# A nanobody against ribosomal protein bL21

The target, large ribosomal subunit protein bL21 from the Microgenomates group: MKYAVMAISGSQYLVEESKQYTVDRLKAKEGDKLNSNQVLLIVDDKSVKIGQPLVKDAKIEYKVIKHYKGKKLRVFTYKAKSRYRRRIGFRPYLTDIQILKISTATKAKK

The starting nanobody: DVQLVESGGGLVNPGGSLRLSCAASGRTSRIATMGWFRQAPGKEREFVVAIAIIPGYQDAVSLEGRFTISRDNAKNTVYLQINSLRPEDTAVYYCASSGPGRRLGSESPEDYDYWGQGTLVTVSS

The predicted pose of the binder on its target:
Amino acid sequence: MKYAVMAISGSQYLVEESKQYTVDRLKAKEGDKLNSNQVLLIVDDKSVKIGQPLVKDAKIEYKVIKHYKGKKLRVFTYKAKSRYRRRIGFRPYLTDIQILKISTATKAKK
Amino acid sequence: DVQLVESGGGLVNPGGSLRLSCAASGRTSRIATMGWFRQAPGKEREFVVAIAIIPGYQDAVSLEGRFTISRDNAKNTVYLQINSLRPEDTAVYYCASSGPGRRLGSESPEDYDYWGQGTLVTVSS
Repeated sequence: MKYAVMAISGSQYLVEESKQYTVDRLKAKEGDKLNSNQVLLIVDDKSVKIGQPLVKDAKIEYKVIKHYKGKKLRVFTYKAKSRYRRRIGFRPYLTDIQILKISTATKAKK
Repeated sequence: DVQLVESGGGLVNPGGSLRLSCAASGRTSRIATMGWFRQAPGKEREFVVAIAIIPGYQDAVSLEGRFTISRDNAKNTVYLQINSLRPEDTAVYYCASSGPGRRLGSESPEDYDYWGQGTLVTVSS
């Protein structure tokens, strides 16, 4: 089983190749194919590569599928010190991406 | 599918401590985060603590220092230790888990795929 932990849009996600995920809004255009080196961990069956803080020569290719505004989220409030103004709802801006490939630079250099 | 079963709830005095357990079964190999939420009557579900459960990557986030989380990998079980209990801690405590594609260690209930039935903690006063 192959997966990675990537940092994207200010959060960290466990991702697998060929799967689609929803992340916080990205600036890239829909349809863009991008590469990220923000890879904290790669697991490939029994092989574990842990970043320090990033996995050296790791790359995640992904495609931006669409941008949209998500459903309204309930805002958590601190009850004892709560001011009712902290209970405003908002809809997060989101991006769907598809993971194309998770790789390390096992480049065959001559 | 993942099934989560909480236990350890009950009635406790203010200032006491309680240890809750959450046993996971089913497709546990796809669990990335396990966490605890709570819901008091008339309130929204509130984040308590979570831990990322990935080989070589462990990170825990808690609401405050009175709540700590630990894991027994051999039993696919996480524990919530609640210290210095207060009447405000009275709630149903829910165990939750998430798999790939969710924010690791998230405080948002929307990032959790599976939920237990809950265990009631009552702090007398």

The site centred on the target strand running from S11 to L14, with V5 and D24 on nearby strands. The nanobody's CDR3 lay along it, making backbone hydrogen bonds from G101 to target L14 and from L104 to target Q12. CDR1 and CDR2 also touched L14, while framework E44 formed a salt bridge with target R74. Numbering is sequential along each chain and follows no antibody scheme.

All structures and changes in binding described here were predicted, not measured.

## CDR1 and the centre of CDR3

The first step, S29->R, changed a CDR1 serine that had no stable contact with the target. It was predicted to be neutral, so the starting sequence remained the working design. The arginine found no partner either, and the salt bridge from binder E44 to target R74 disappeared at no apparent cost.

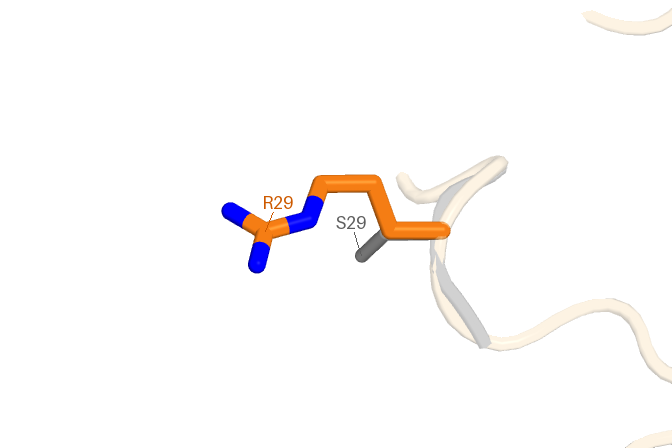
S29->R, with no target residue near enough to draw; close-ups show old side chains in gray, new ones in orange and target residues in blue. Dashes in these pictures mark polar contacts in a single prediction; the text counts only contacts that most of the models share.

L104->W enlarged a CDR3 leucine that rested against target V5, Q12 and Y13. The prediction was strongly deleterious, and the complex could no longer be modelled reliably. The indole was probably too large for a site so close to the paired backbones.

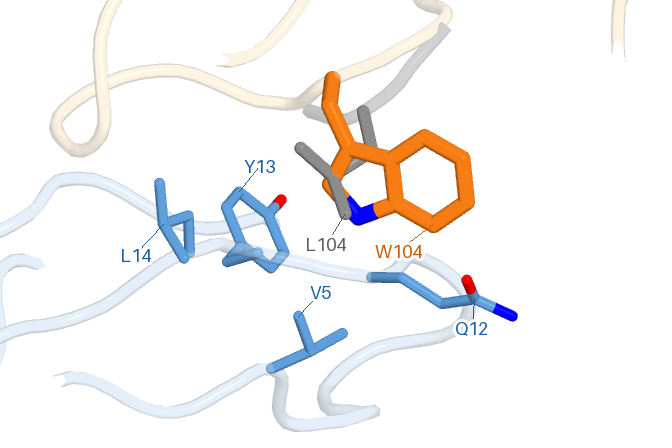
L104->W overlaid on the earlier pose, with target V5, Q12, Y13 and L14.

Back in CDR1, R30->K replaced an arginine that only grazed target E16. This was predicted to be neutral and was not kept. The lysine made no lasting contact, so there was apparently little to gain or lose, and binder E44 again let go of target R74.

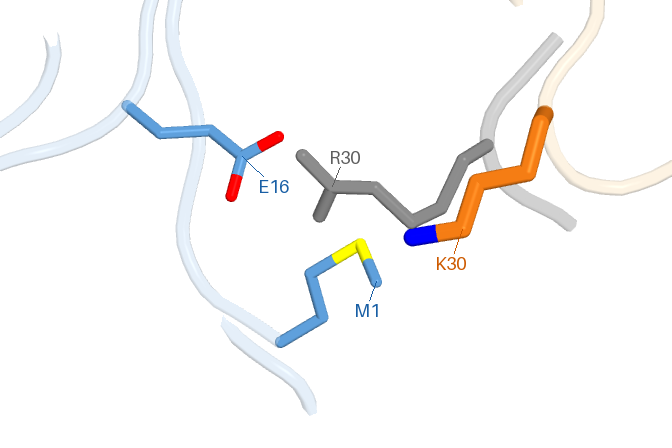
R30->K beside target M1 and E16.

R102->F changed a CDR3 arginine in marginal contact with target Q12, Y13 and L14. It was predicted to be deleterious, leaving the binding mode uncertain. Such light contacts do not explain the loss.

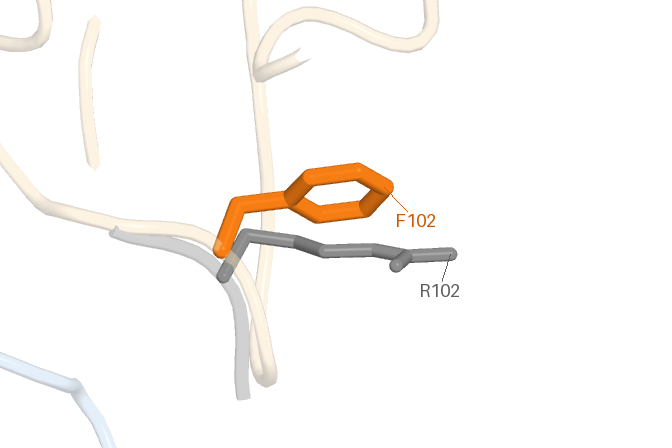
R102->F, with no target residue close enough to show.

## CDR2 and the surface around target L14

In CDR2, Y57->R replaced a tyrosine that lay against target V5 and L40 and hydrogen-bonded to Q12. Predicted to be beneficial, it entered the working design. The arginine kept a hydrogen bond to target Q12 but gave up the ring's packing. Binder I54 also left target L14, and binder E44 lost its salt bridge, so the contacts offer no clear reason for the gain.

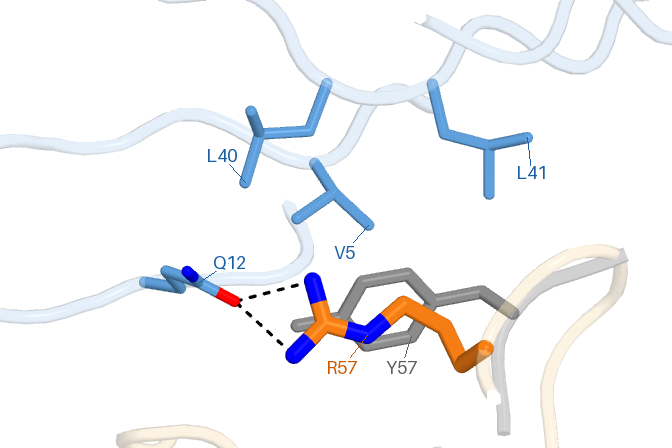
Y57->R among target V5, Q12, L40 and L41.

P100->H altered a CDR3 proline that sat on target L14. The change was predicted to be neutral, and proline stayed. In a shifted pose, the histidine reached target M1, Y3, L14 and E16, hydrogen-bonding to E16. The cost of burying a polar ring or loosening the loop may have offset these contacts.

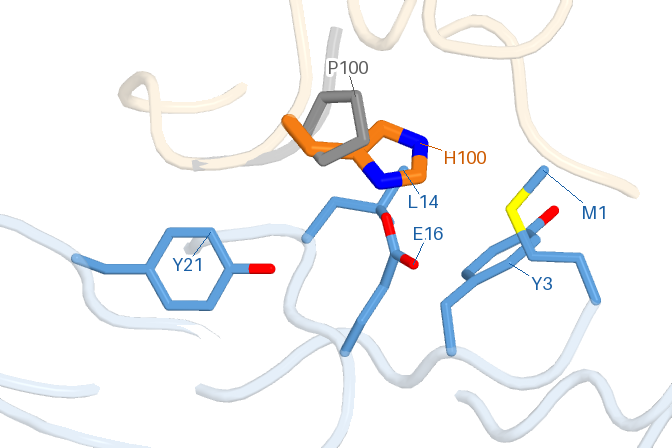
P100->H with target M1, Y3, L14, E16 and Y21.

## CDR3 along the target strand

G105->N added a side chain to a binder position with no persistent target contact. It was predicted to be strongly deleterious, and no dependable pose emerged. Lost contacts cannot account for this; the loop may need a backbone conformation or tight clearance that suits glycine.

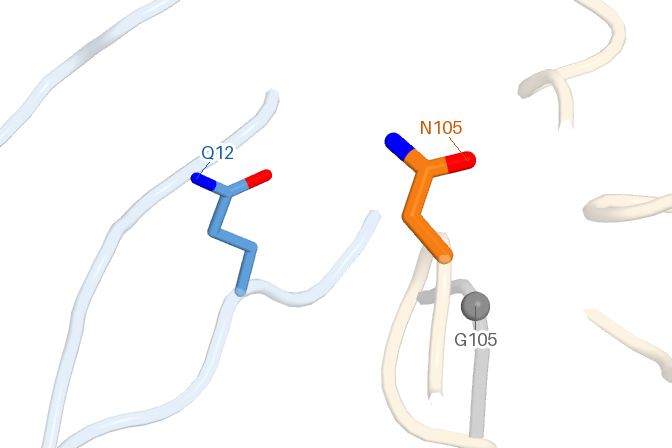
G105->N near target Q12.

R103->S shortened an arginine that lay across target S11 and Y13 and formed a salt bridge with D24. The predicted effect was severely deleterious, with the nanobody's placement unresolved. Serine presumably could supply neither the reach nor the charge.

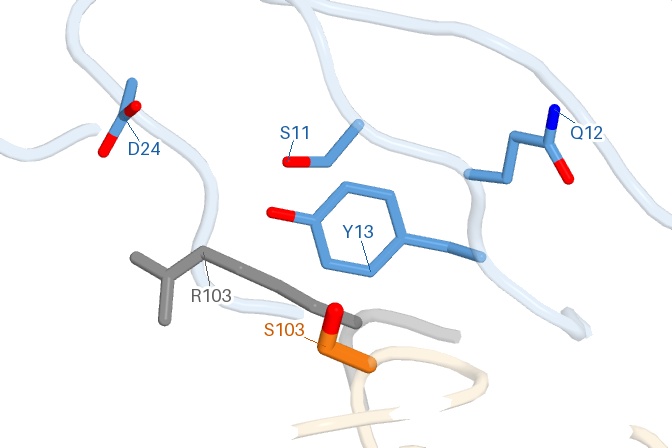
R103->S with target S11, Q12, Y13 and D24.

R103->W offered the same target residues a large aromatic side chain. This too was predicted to be strongly deleterious and gave no reliable complex. Bulk alone did not appear to substitute for arginine.

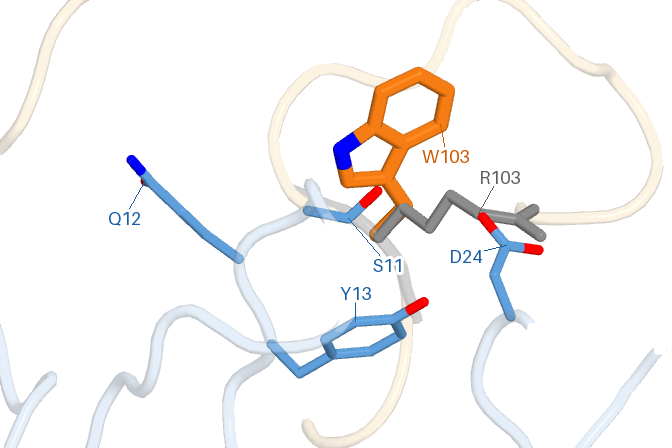
R103->W overlaid on the earlier pose, with target S11, Q12, Y13 and D24.

Next door, L104->E replaced the leucine, which now touched target V5 and Q12 and retained its backbone bond to Q12. The prediction was again strongly deleterious, without a settled pose. A carboxylate against valine would probably shed water with no countercharge to compensate. Together with the tryptophan result, this suggested a need for a moderately sized hydrophobic residue.

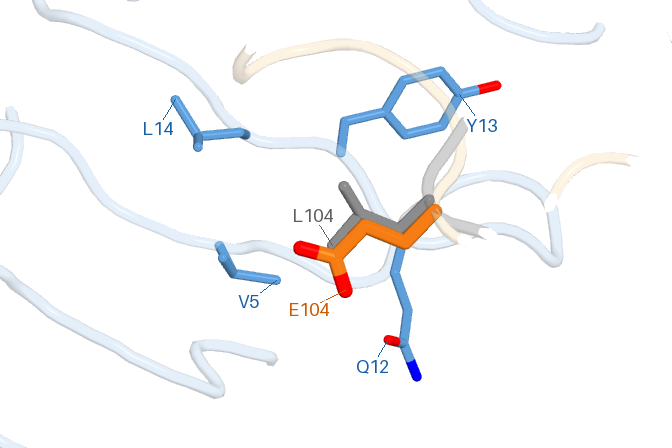
L104->E overlaid on the earlier pose, with target V5, Q12, Y13 and L14.

R103->L put an aliphatic side chain in place of the arginine spanning target S11, Y13 and D24. It was predicted to be highly deleterious, and the model could not place the binder with confidence. Small polar, aromatic and aliphatic replacements all lacked the positive charge, pointing to the salt bridge with target D24 as the likely requirement.

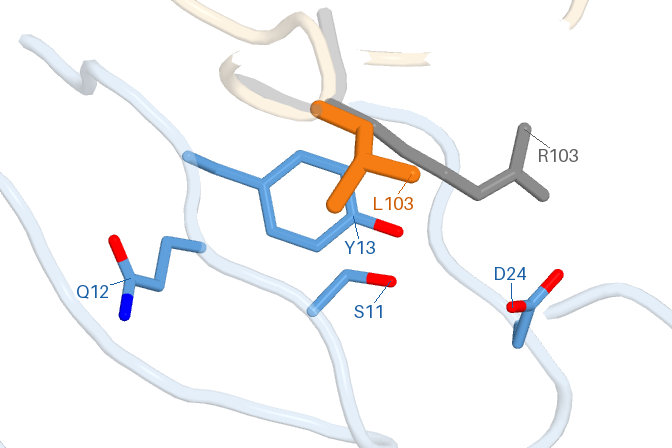
R103->L overlaid on the earlier pose, with target S11, Q12, Y13 and D24.

G101->P/R102->G/E107->T changed three CDR3 residues together. The glycine had bonded to the backbone of target L14, the arginine had brushed target Q12 to L14, and the glutamate had just reached target R85. The combination was predicted to be strongly deleterious and yielded no trustworthy pose. Proline has no amide hydrogen and might have disrupted the backbone pairing, but its effect could not be separated from the others.

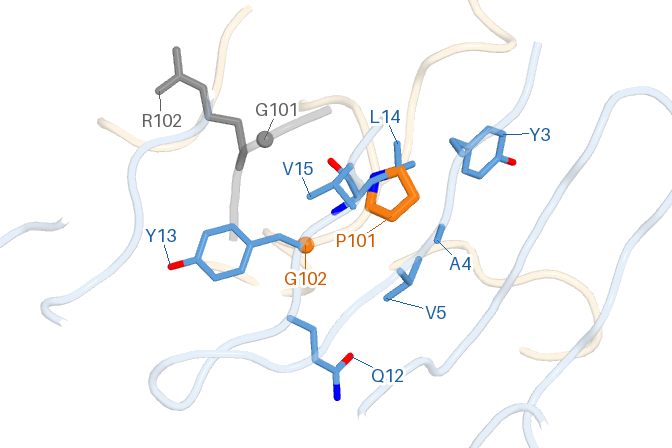
G101->P and R102->G overlaid on the earlier pose, with target Y3 to V5 and Q12 to V15.

## The target's N-terminus and adjoining strands

R30->V revisited CDR1, where the arginine in the working design now lay against target M1 and formed a salt bridge with E16. The change was predicted to be beneficial and was carried forward. The pose shifted, valine settled on target L14, and binder P100 gained contact with target Y21. This nonpolar packing may have been worth more than a peripheral ion pair competing with water.

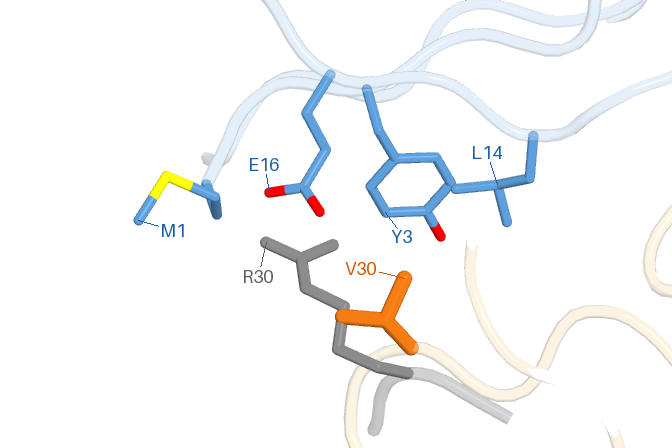
R30->V with target M1, Y3, L14 and E16.

S29->R/V30->L/L104->I involved both CDR1 and CDR3. The serine had been unengaged, the valine had touched target L14, and the leucine had met target V5 and Q12. Together the changes were predicted to be beneficial, and all three joined the working design. Binder R29 reached target M1, while L30 covered target M1 and Y3. Binder I104 preserved the leucine's packing and backbone bond and added target Y13, and binder P55 met target L41. Broader packing plausibly helped, though no single change could take the credit; S29->R alone had been neutral in the starting background.

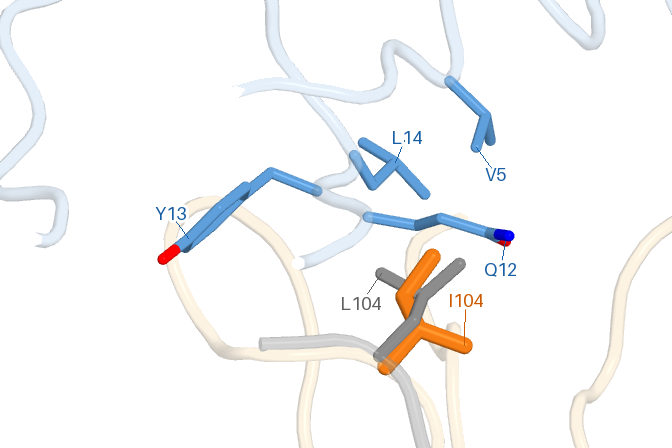
L104->I against target V5, Q12, Y13 and L14.

G101->R/R103->A/I104->V changed the binder residues responsible for the backbone bonds to target L14 and Q12, the salt bridge to D24, and packing around V5 and Y13. The set was predicted to be strongly deleterious, with no well-defined complex. Losing binder R103 could have been enough, given its single replacements, so little could be inferred about the other two changes.

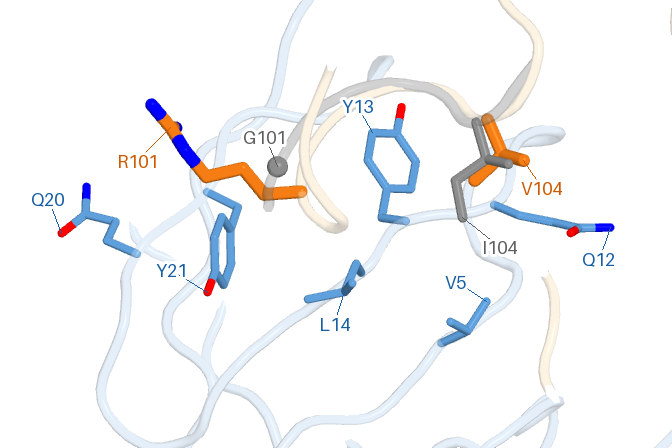
G101->R and I104->V overlaid on the earlier pose, with target V5, Q12 to L14, Q20 and Y21.

R29->W exchanged the arginine resting on target M1 for an aromatic residue. The prediction was deleterious, and arginine stayed. Tryptophan still touched target M1, but binder L30 no longer did, suggesting that the ring had displaced its neighbour.

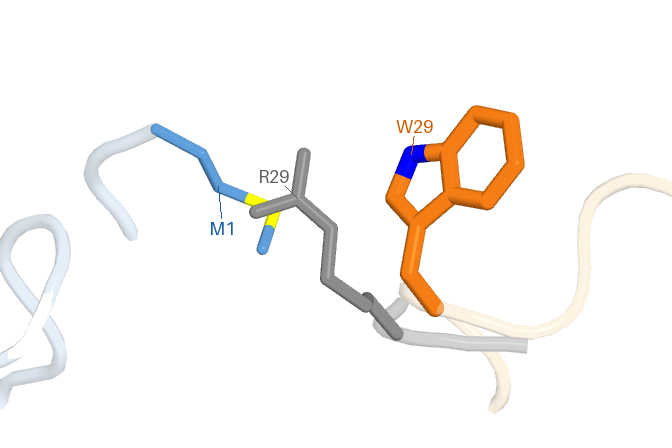
R29->W beside target M1.

In CDR2, I54->T replaced an isoleucine that now contacted target V5. It was predicted to be neutral and was not adopted. Threonine kept that contact and added target L41, so the position seemed to tolerate a smaller, more polar branched residue.

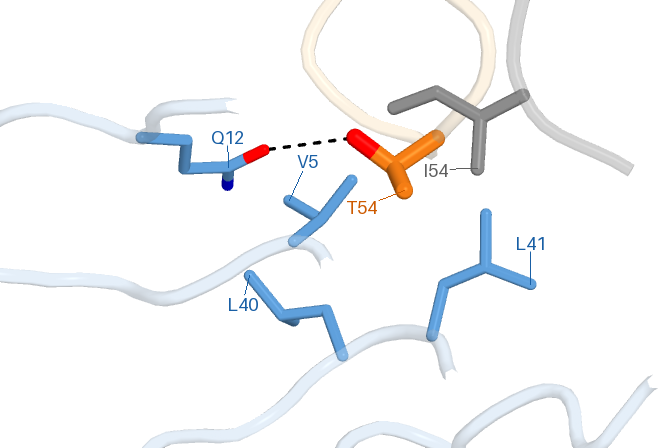
I54->T with target V5, Q12, L40 and L41.

## The interface as a whole

The best design carried S29->R/R30->L/Y57->R/L104->I: DVQLVESGGGLVNPGGSLRLSCAASGRTRLIATMGWFRQAPGKEREFVVAIAIIPGRQDAVSLEGRFTISRDNAKNTVYLQINSLRPEDTAVYYCASSGPGRRIGSESPEDYDYWGQGTLVTVSS

Relative to the start, these changes together were predicted to be strongly beneficial, and the interface was modelled with confidence. CDR3 still followed the central strand, CDR1 covered the target's N-terminus, and framework E44 now paired with target R85.

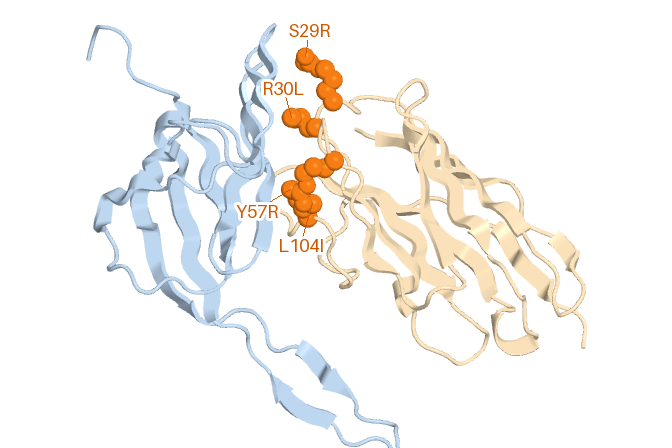
The final complex, with the target in pale blue, the binder in pale orange and side chains that differ from the start as orange spheres.

The predictions favored a binder that paired its backbone with target Q12 and L14 through positions 104 and 101. They called for arginine at 103 to reach target D24, and leucine or isoleucine at 104 against target V5. Around that core, they preferred an aliphatic residue at binder position 30 for the target's M1, Y3 and L14 patch, arginine over tryptophan at 29, and arginine over tyrosine at 57, facing target Q12.

They argued against removing the binder's charge at 103, putting a bulky ring or an acid at 104, and introducing phenylalanine at 102 or asparagine at 105, even though those two positions hardly met the target. Extra contacts from binder positions 54 and 100 brought no predicted gain.